# A nanobody interface with an AraC-family regulator

The site on this AraC-family transcriptional regulator from Pseudomonadota poses a problem of mixed chemistry. Its helices display greasy side chains beside charged ones, so a binder must cover nonpolar surface without leaving buried polar groups short of partners. All structures and binding outcomes here come from computation, with nothing measured in a laboratory.

Target sequence: MLRVARALIDDPADARAIDAWAALACVSERTLSRRFVEETGFSFRVWRQRAKLMRALEMLAEGQAVTTIALDLGYATASGFIALFRRTFGEPPAAYRADVIDAGRVDP

Starting nanobody: EVQVVESGGGLVQPGGSLRLSCAASGFNFGGFIVFMGWYRQAPGNQHERVAIISYYGTTEYPDSVKGRFTISRDNAKNTGYLQMNSLKSEDTAVYYCAARLLGVGLRSYWGQGTQVTVSS

Predicted structure:
């Protein structure tokens, strides 16, 4: 189960459905789904969203266009991606890329 | 509680090398360090970023250290490293590790710093 979770983080563009991952892990889809929540704290779908958002942050830091990011990460529309990003981080992707490098703040 | 802890600082002669380590801990399995960076501050100066690395291995360095410093990370251990070669007196500073962590949302965490002194 941890191998599937890490593989999704390492390649967020991988579009394989949970049944394909269950086959690779030699377990039923139900078993994979249950163990995934037990071991990660997130459902498979939510975990995949988190993996895509991690990759999106890097692609924004590289200067890629929001529409390119959405397509490369497998979203049907740029607006769907923007809505998820904003819900998660509190700002739209275009505004957030200015903050990606702000790891320089010291919090006492 | 999330903690970021640096180690590996010390006294070294000009031209020498040091390797700094940064260990992040205290977050659930579902948290990830999206970016890890090294920053330094000498007395009377502002903080300067000297290296940053993404989860996927993309790095950035200012010209002042490019070619001399190398950042790396081990994602499985939540640990980062700064290899500092060809050290100069102007590299003397307190070096801070910072991690930008995706937990529920994104947050930045800083270590307490480790002293690096380059002198004859």
């Amino acid at each position: 189960m941890l191998r599937v979770a890490r593989a999704l983080i390492d390649d967020p563009a991988d579009a394989r459905a949970i049944d394909a991952w269950a086959a690779l892990a030699c377990v039923s889809e139900r078993t994979l789904s249950r163990r995934f929540v037990e071991e990660t704290g997130f459902s498979f779908r939510v975990w995949r969203q988190r993996a895509k958002l991690m990759r999106a942050l890097e692609m924004l830091a590289e200067g890629q266009a929001v529409t390119t990011i959405a397509l490369d990460l497998g979203y049907a529309t740029a607006s769907g991606f923007i809505a998820l990003f904003r819900r998660t981080f509190g700002e739209p992707p275009a505004a957030y890329r200015a903050d990606v490098i702000d790891a320089g703040r010291v919090d006492p | 509680e999330v903690q970021v802890v640096e180690s590996g600082g010390g006294l070294v002669q000009p031209g020498g090398s040091l390797r700094l380590s940064c260990a992040a801990s205290g977050f659930n399995f579902g948290g990830f360090i999206v970016f890890m960076g090294w920053y330094r501050q000498a007395p009377g100066n502002q903080h300067e970023r000297v290296a940053i690395i993404s989860y996927y291995g993309t790095t950035e360095y200012p010209d002042s250290v490019k070619g001399r410093f190398t950042i790396s990370r081990d994602n499985a251990k939540n640990t980062g490293y700064l290899q500092m070669n060809s050290l100069k007196s102007e590299d003397t500073a307190v070096y801070y590790c910072a991690a930008r962590l995706l937990g529920v949302g994104l947050r930045s965490y800083w270590g307490q710093g480790t002293q690096v002194t380059v002198s004859s």

Numbering runs sequentially along each chain, without an antibody scheme. Target residues are always identified as such; all others belong to the nanobody, whose binding loops are CDR1, CDR2 and CDR3. Each trial makes swaps in the reference, the best design so far, and is judged against it.

## CDR2 and neighbouring loops

Trial 1. What does S54R+Y55N+Y56M do in CDR2?

Prediction: The modelled interaction gets weaker. In the reference, Ser54 hydrogen-bonds to target Glu58, Tyr55 to target Asp10, and Tyr56 to the backbone of target Ile9. The variant cannot be placed reliably, and no single swap can be blamed.

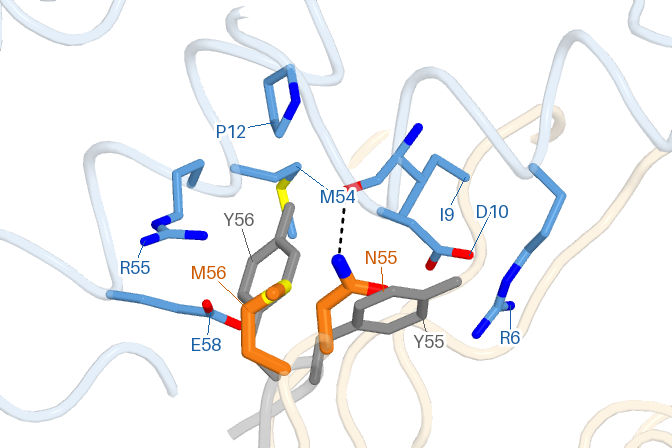
Y55N and Y56M near target Ile9, Asp10 and Glu58, with old side chains gray, new ones orange and target residues blue. Here and below, any dashes link polar atoms that lie close in one sampled model; some don't hold up in repeat predictions, and the text doesn't count them.

Trial 2. How does F29I+Y56N, spanning CDR1 and CDR2, fare?

Prediction: It is a poorer predicted binder. Phe29 originally rests against target Leu2, Thr40 and Trp47, and Tyr56 against target Asp10, Pro12, Arg55 and Glu58. Smaller side chains may cover less of these patches, though their placement is uncertain.

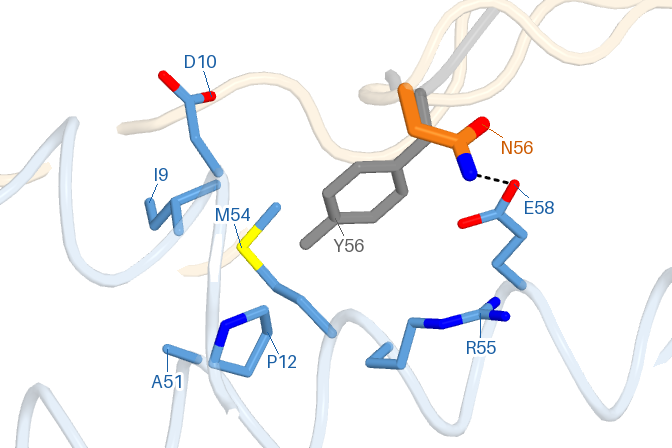
Y56N beside target Asp10, Pro12, Arg55 and Glu58.

Trial 3. What follows from Y55R alone?

Prediction: Predicted affinity decreases. Tyr55 lies against target Ile9 and Met54 while hydrogen-bonding to target Asp10. Arginine could in principle pair with that aspartate, but no dependable pose emerges, suggesting that charge cannot replace the ring's fit.

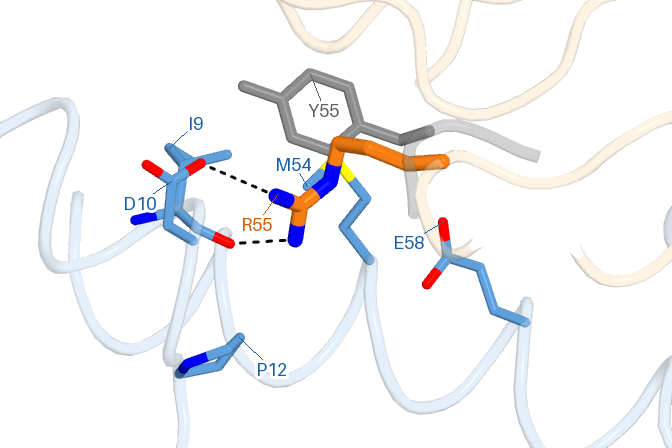
Y55R with target Ile9, Asp10 and Met54.

Trial 4. How does Y55F+Y56D+L102M, reaching into CDR3, compare?

Prediction: It is predicted to destabilize the complex. Phe55 lacks the hydroxyl that suits target Asp10, Asp56 brings negative charge toward target Glu58, and Met102 replaces a leucine touching target Arg50, Met54 and Phe89. With the pose unresolved, any could contribute.

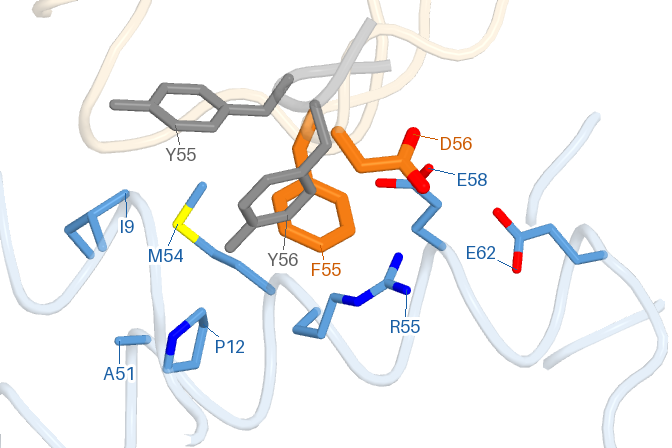
Y55F and Y56D laid onto the earlier design's pose, near target Ile9, Met54 and Glu58.

Trial 5. What happens with N28S+Y55R?

Prediction: Predicted binding is reduced. Asn28 in CDR1 has no lasting target contact, and the variant's position is uncertain. Losing Tyr55 is the likelier cause, given trial 3.

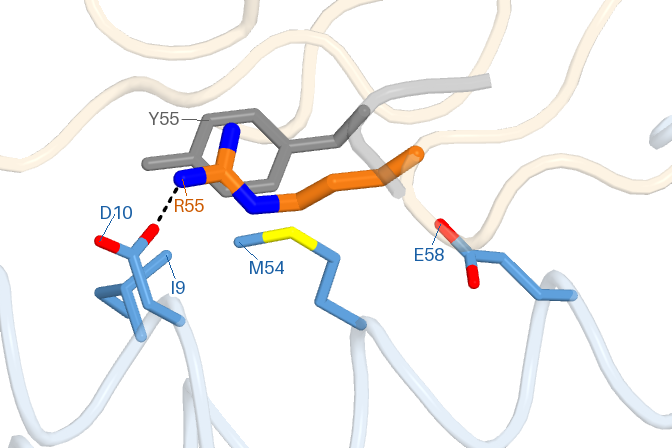
Y55R among target Ile9, Asp10, Met54 and Glu58.

## Around CDR1

Trial 6. What is the effect of F29L+G30E+V104T?

Prediction: Predicted binding is essentially unchanged, so the starting design remains the reference. The swaps alter Phe29 beside target Trp47, Gly30, whose backbone bonds to target Arg50, and CDR3's Val104, which grazes target Thr88. Without a trustworthy pose, contacts cannot explain the tolerance.

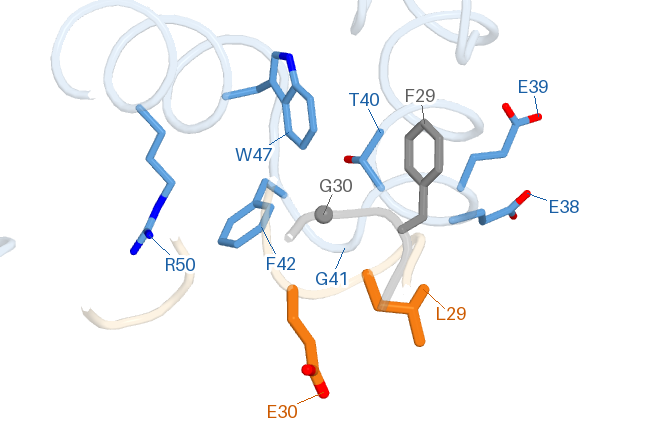
F29L and G30E near target Thr40, Trp47 and Arg50.

Trial 7. How does G31I+Y55L+L106F, one swap per loop, perform?

Prediction: The modelled interaction weakens. Gly31 has no regular partner, whereas Leu106 nestles against target Leu57, Phe89 and Tyr96. Crowding there, or losing Tyr55's hydrogen bond, is plausible, but the new arrangement is unclear.

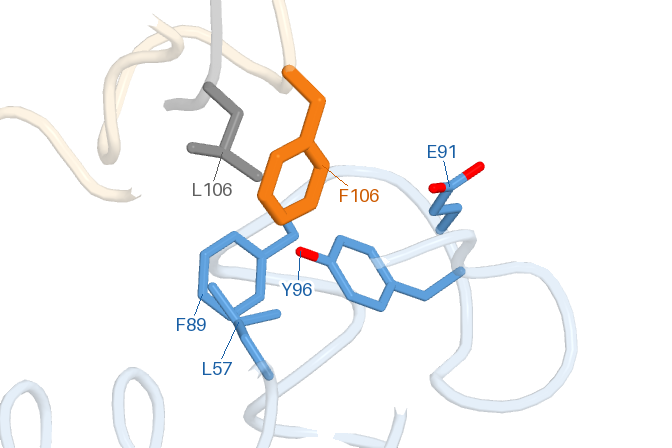
L106F with target Leu57, Phe89 and Tyr96.

Trial 8. What does F32R do?

Prediction: It gives a poorer predicted binder. Phe32 sits on a nonpolar patch formed by target Ile9, Trp47 and Met54. The variant finds no convincing pose, perhaps because burying a charge there is costly.

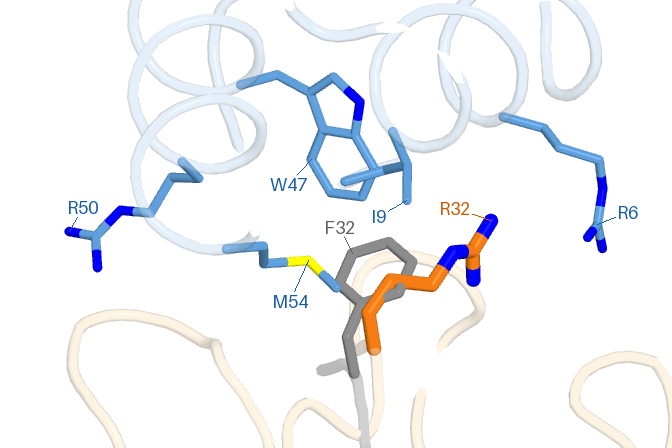
F32R beside target Ile9, Trp47 and Met54.

Trial 9. What comes of G30N+E60N, in CDR1 and CDR2?

Prediction: Predicted binding is improved, and both swaps enter the reference. The backbone bond from position 30 to target Arg50 drops out, neither asparagine holds a steady contact, and Phe35 gains packing against target Ile101. These changes do not clearly explain the gain.

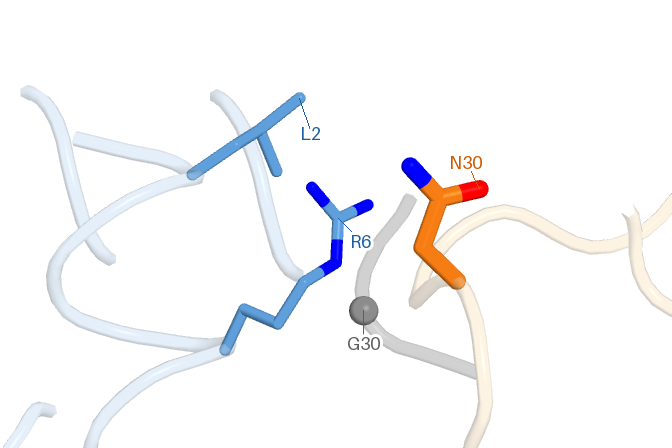
G30N near target Leu2 and Arg6, with the old binder laid onto the new pose.

## Around CDR3

Trial 10. How does L102F affect the complex?

Prediction: It is predicted to stabilize the complex and is carried forward. In the reference, Leu102 touches target Arg50 and Phe89; Phe102 keeps both and adds target Met54 and Thr88. The broader ring probably fills this largely nonpolar surface better. Meanwhile, Asn30 gains a hydrogen bond to the backbone of target Thr40, and Phe29 trades target Trp47 for target Glu39.

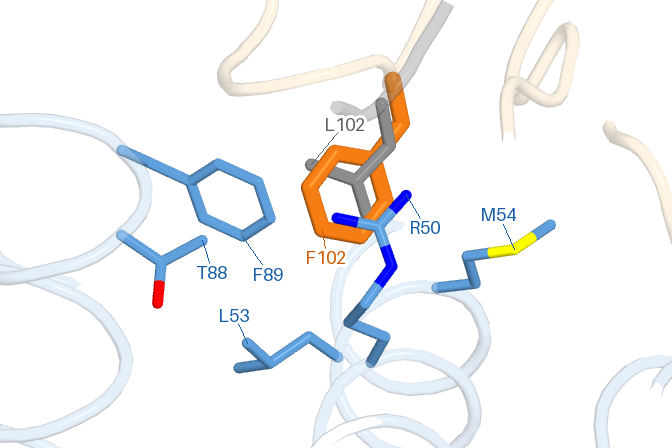
L102F among target Arg50, Met54, Thr88 and Phe89.

Trial 11. What does F102D do at the same position?

Prediction: Predicted affinity decreases sharply. No reliable pose remains. Aspartate is short and strongly hydrated, so it presumably cannot replace the ring against target Met54 and Phe89, even with the positive target Arg50 nearby.

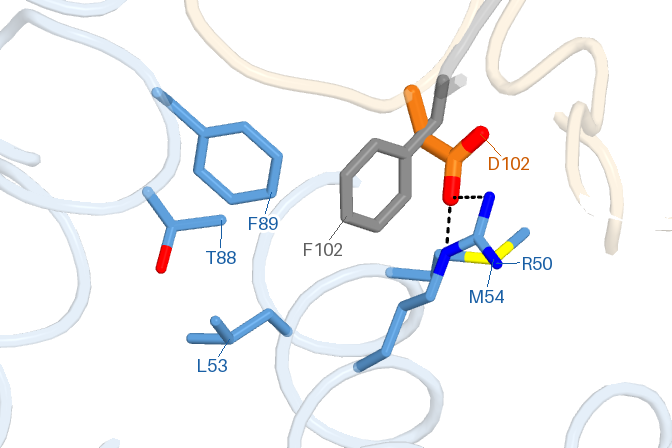
F102D with target Arg50, Met54 and Phe89.

Trial 12. How does N30S+F35P+F102L compare?

Prediction: It is a much poorer predicted binder, with no settled pose. In the reference, Asn30 meets target Thr40, Phe42, Trp47 and Arg50, and CDR1's Phe35 covers target Leu57 and Ala61. Undoing L102F probably costs something, and proline may distort the backbone, but the effects cannot be separated.

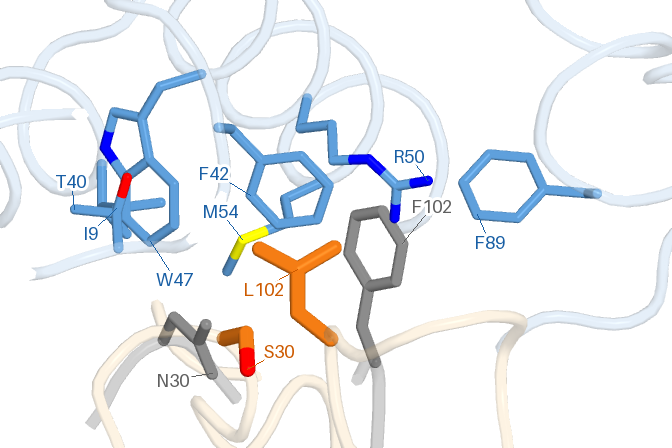
F102L and N30S near target Thr40, Trp47, Met54 and Phe89.

Trial 13. What results from Y56F+L106P?

Prediction: The modelled interaction gets much weaker. Phe56 still touches target Arg55 and Glu58 but, lacking a hydroxyl, loses the bond to target Ile9, along with packing against target Asp10 and Pro12. Pro106 gives up leucine's contacts with target Leu57 and Phe89. Gly103's backbone bond to target Arg50 and Arg100's contact with target Val100 also vanish, hinting at a disturbed CDR3. Either swap could dominate.

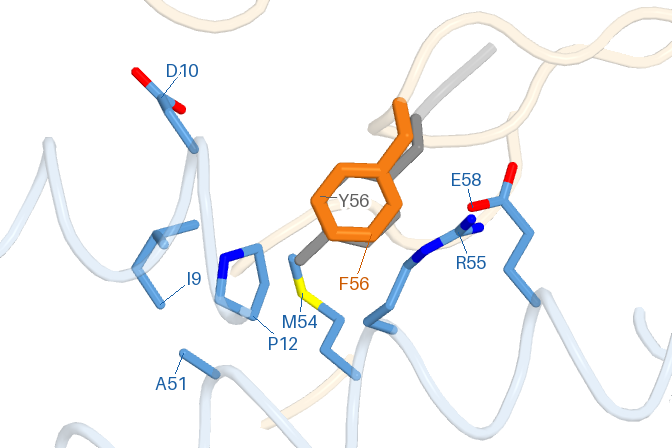
Y56F beside target Ile9, Arg55 and Glu58.

## Side chains of CDR1 and CDR2

Trial 14. What happens with F32I?

Prediction: Predicted binding is reduced. Phe32 spans target Ile9, Trp47 and Met54, but Ile32 reaches only the methionine in this background. That loss apparently outweighs a new bond from Phe102's backbone to target Arg50.

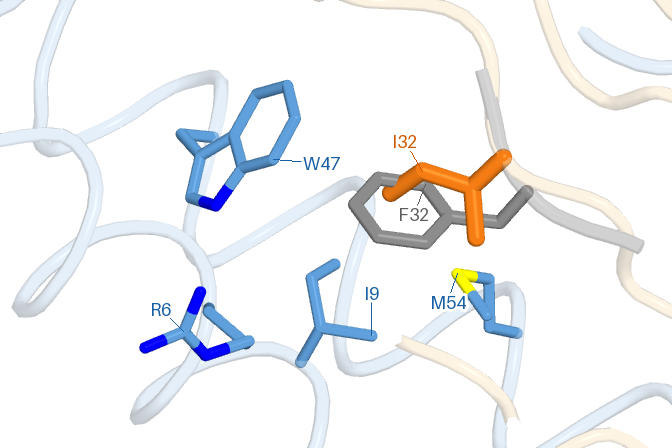
F32I with target Ile9, Trp47 and Met54.

Trial 15. How does N30D fare?

Prediction: The swap is predicted to destabilize the complex. Asn30 hydrogen-bonds with target Thr40 and Arg50 and leans on target Phe42 and Trp47; Asp30 maintains none of this. One possible reason is that an amide can donate a hydrogen bond to a backbone carbonyl, while a carboxylate cannot.

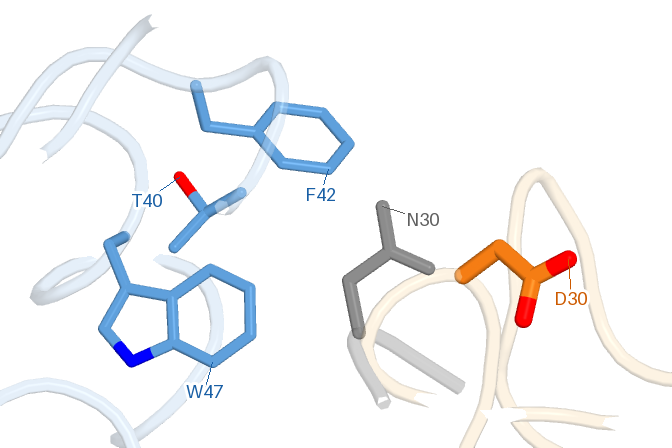
N30D near target Thr40, Phe42 and Trp47.

Trial 16. What is the effect of F29S?

Prediction: Predicted affinity increases, and Ser29 joins the reference. Phe29 touches target Leu2, Glu39 and Thr40, whereas serine has no persistent partner, so contacts do not account for the result. A small polar residue may simply sit more comfortably at this partly polar edge.

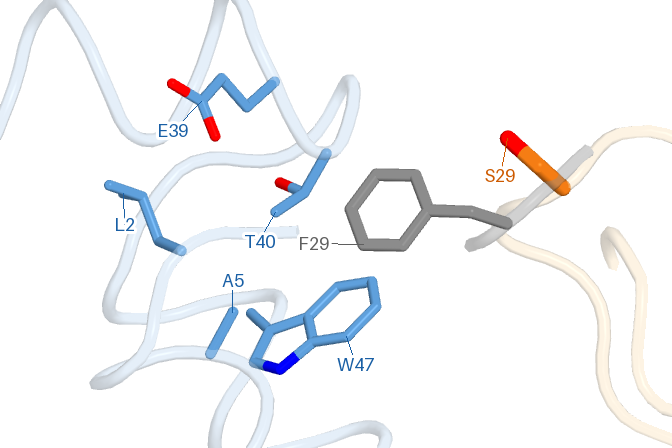
F29S beside target Leu2, Glu39 and Thr40.

Trial 17. What does S54N do in CDR2?

Prediction: Predicted binding is greatly reduced. Ser54 hydrogen-bonds to target Glu58 and packs against it. Asparagine can also donate hydrogen bonds, but may be too bulky here; the variant cannot be positioned well enough to confirm this.

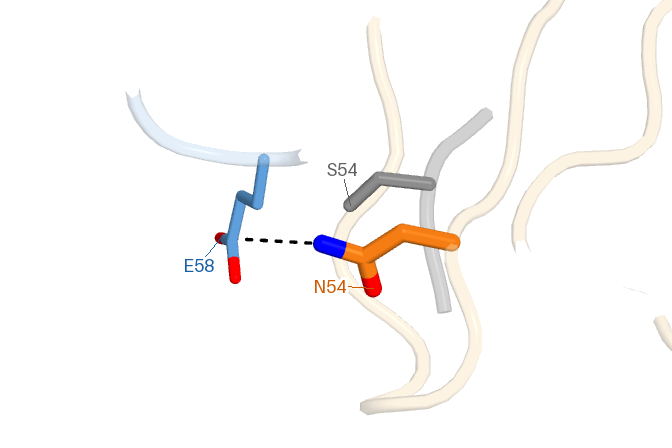
S54N with target Glu58.

## Across the loops

Trial 18. How does N30G+F32I+S108D, in CDR1 and CDR3, perform?

Prediction: The modelled interaction gets stronger, and all three swaps are kept. Gly30 retains only the backbone bond to target Arg50, while Ile32 now reaches target Ile9, Trp47 and Met54. Ser108 merely brushes target Ile101 and Asp102, but Asp108 settles against target Val100. Phe35 shifts from target Ile101 to that valine, which framework Tyr39 also contacts while bonding to target Asp99. This added contact may explain the gain, but no swap earns individual credit, and F32I alone lowers predicted affinity in trial 14.

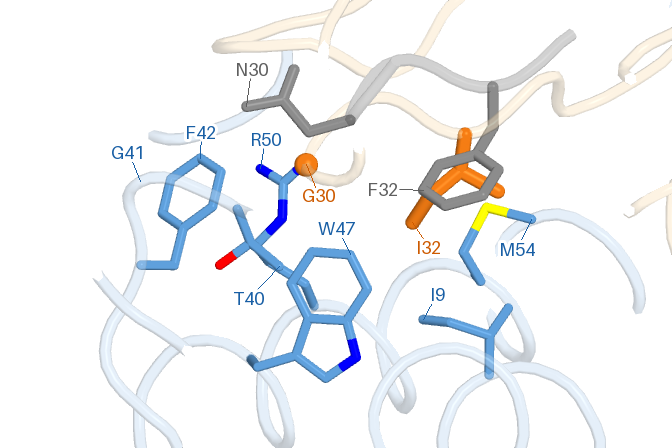
F32I and N30G among target Ile9, Trp47, Arg50 and Met54.

Trial 19. What follows from S29Y+Y56R?

Prediction: It is a poorer predicted binder. Tyr29, like serine, only skims the target. Arg56 bonds to the backbone of target Ile9 and Asp10 and forms a salt bridge with target Glu58, but approaches the like-charged target Arg55. Despite some gains elsewhere, Phe35 loses target Ala98, Asp99 and Val100. Repulsion or lost packing may outweigh the new bonds, though neither swap is isolated.

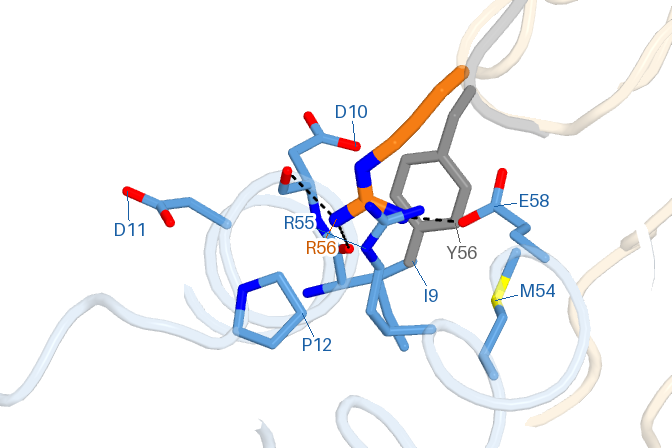
Y56R near target Ile9, Asp10, Arg55 and Glu58.

## The whole interface

The best design comes from trial 18 and carries F29S+F32I+E60N+L102F+S108D. It is a far better predicted binder than the start, with a confidently modelled interface.

Final nanobody: EVQVVESGGGLVQPGGSLRLSCAASGFNSGGIIVFMGWYRQAPGNQHERVAIISYYGTTNYPDSVKGRFTISRDNAKNTGYLQMNSLKSEDTAVYYCAARLFGVGLRDYWGQGTQVTVSS

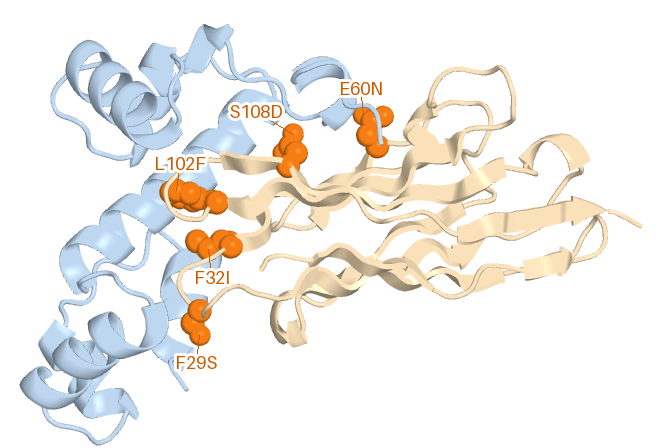
The final complex, with the target pale blue, the binder pale orange and side chains that differ from the start as orange spheres.

The predictions favor a CDR2 rich in hydroxyl groups: compact Ser54 and Thr58 for target Glu58, and Tyr55 and Tyr56 to combine packing with hydrogen bonds around target Ile9 and Asp10. They also favor nonpolar cover, with Phe102 over target Met54 and Phe89, Leu106 beside target Leu57, and phenylalanine or, depending on background, isoleucine at position 32.

In the best model, the backbones of Gly30, Phe102 and Gly103 hold target Arg50, while Phe35, Asp108 and framework Tyr39 and Arg49 gather around target Asp99 and Val100. Serine is preferred to phenylalanine at position 29. The predictions argue against arginine at 32 or 55, aspartate at 30 or 102, and enlarging Ser54. Replacing Tyr56 or putting proline at 35 or 106 also looks risky, although that evidence comes only from combined swaps.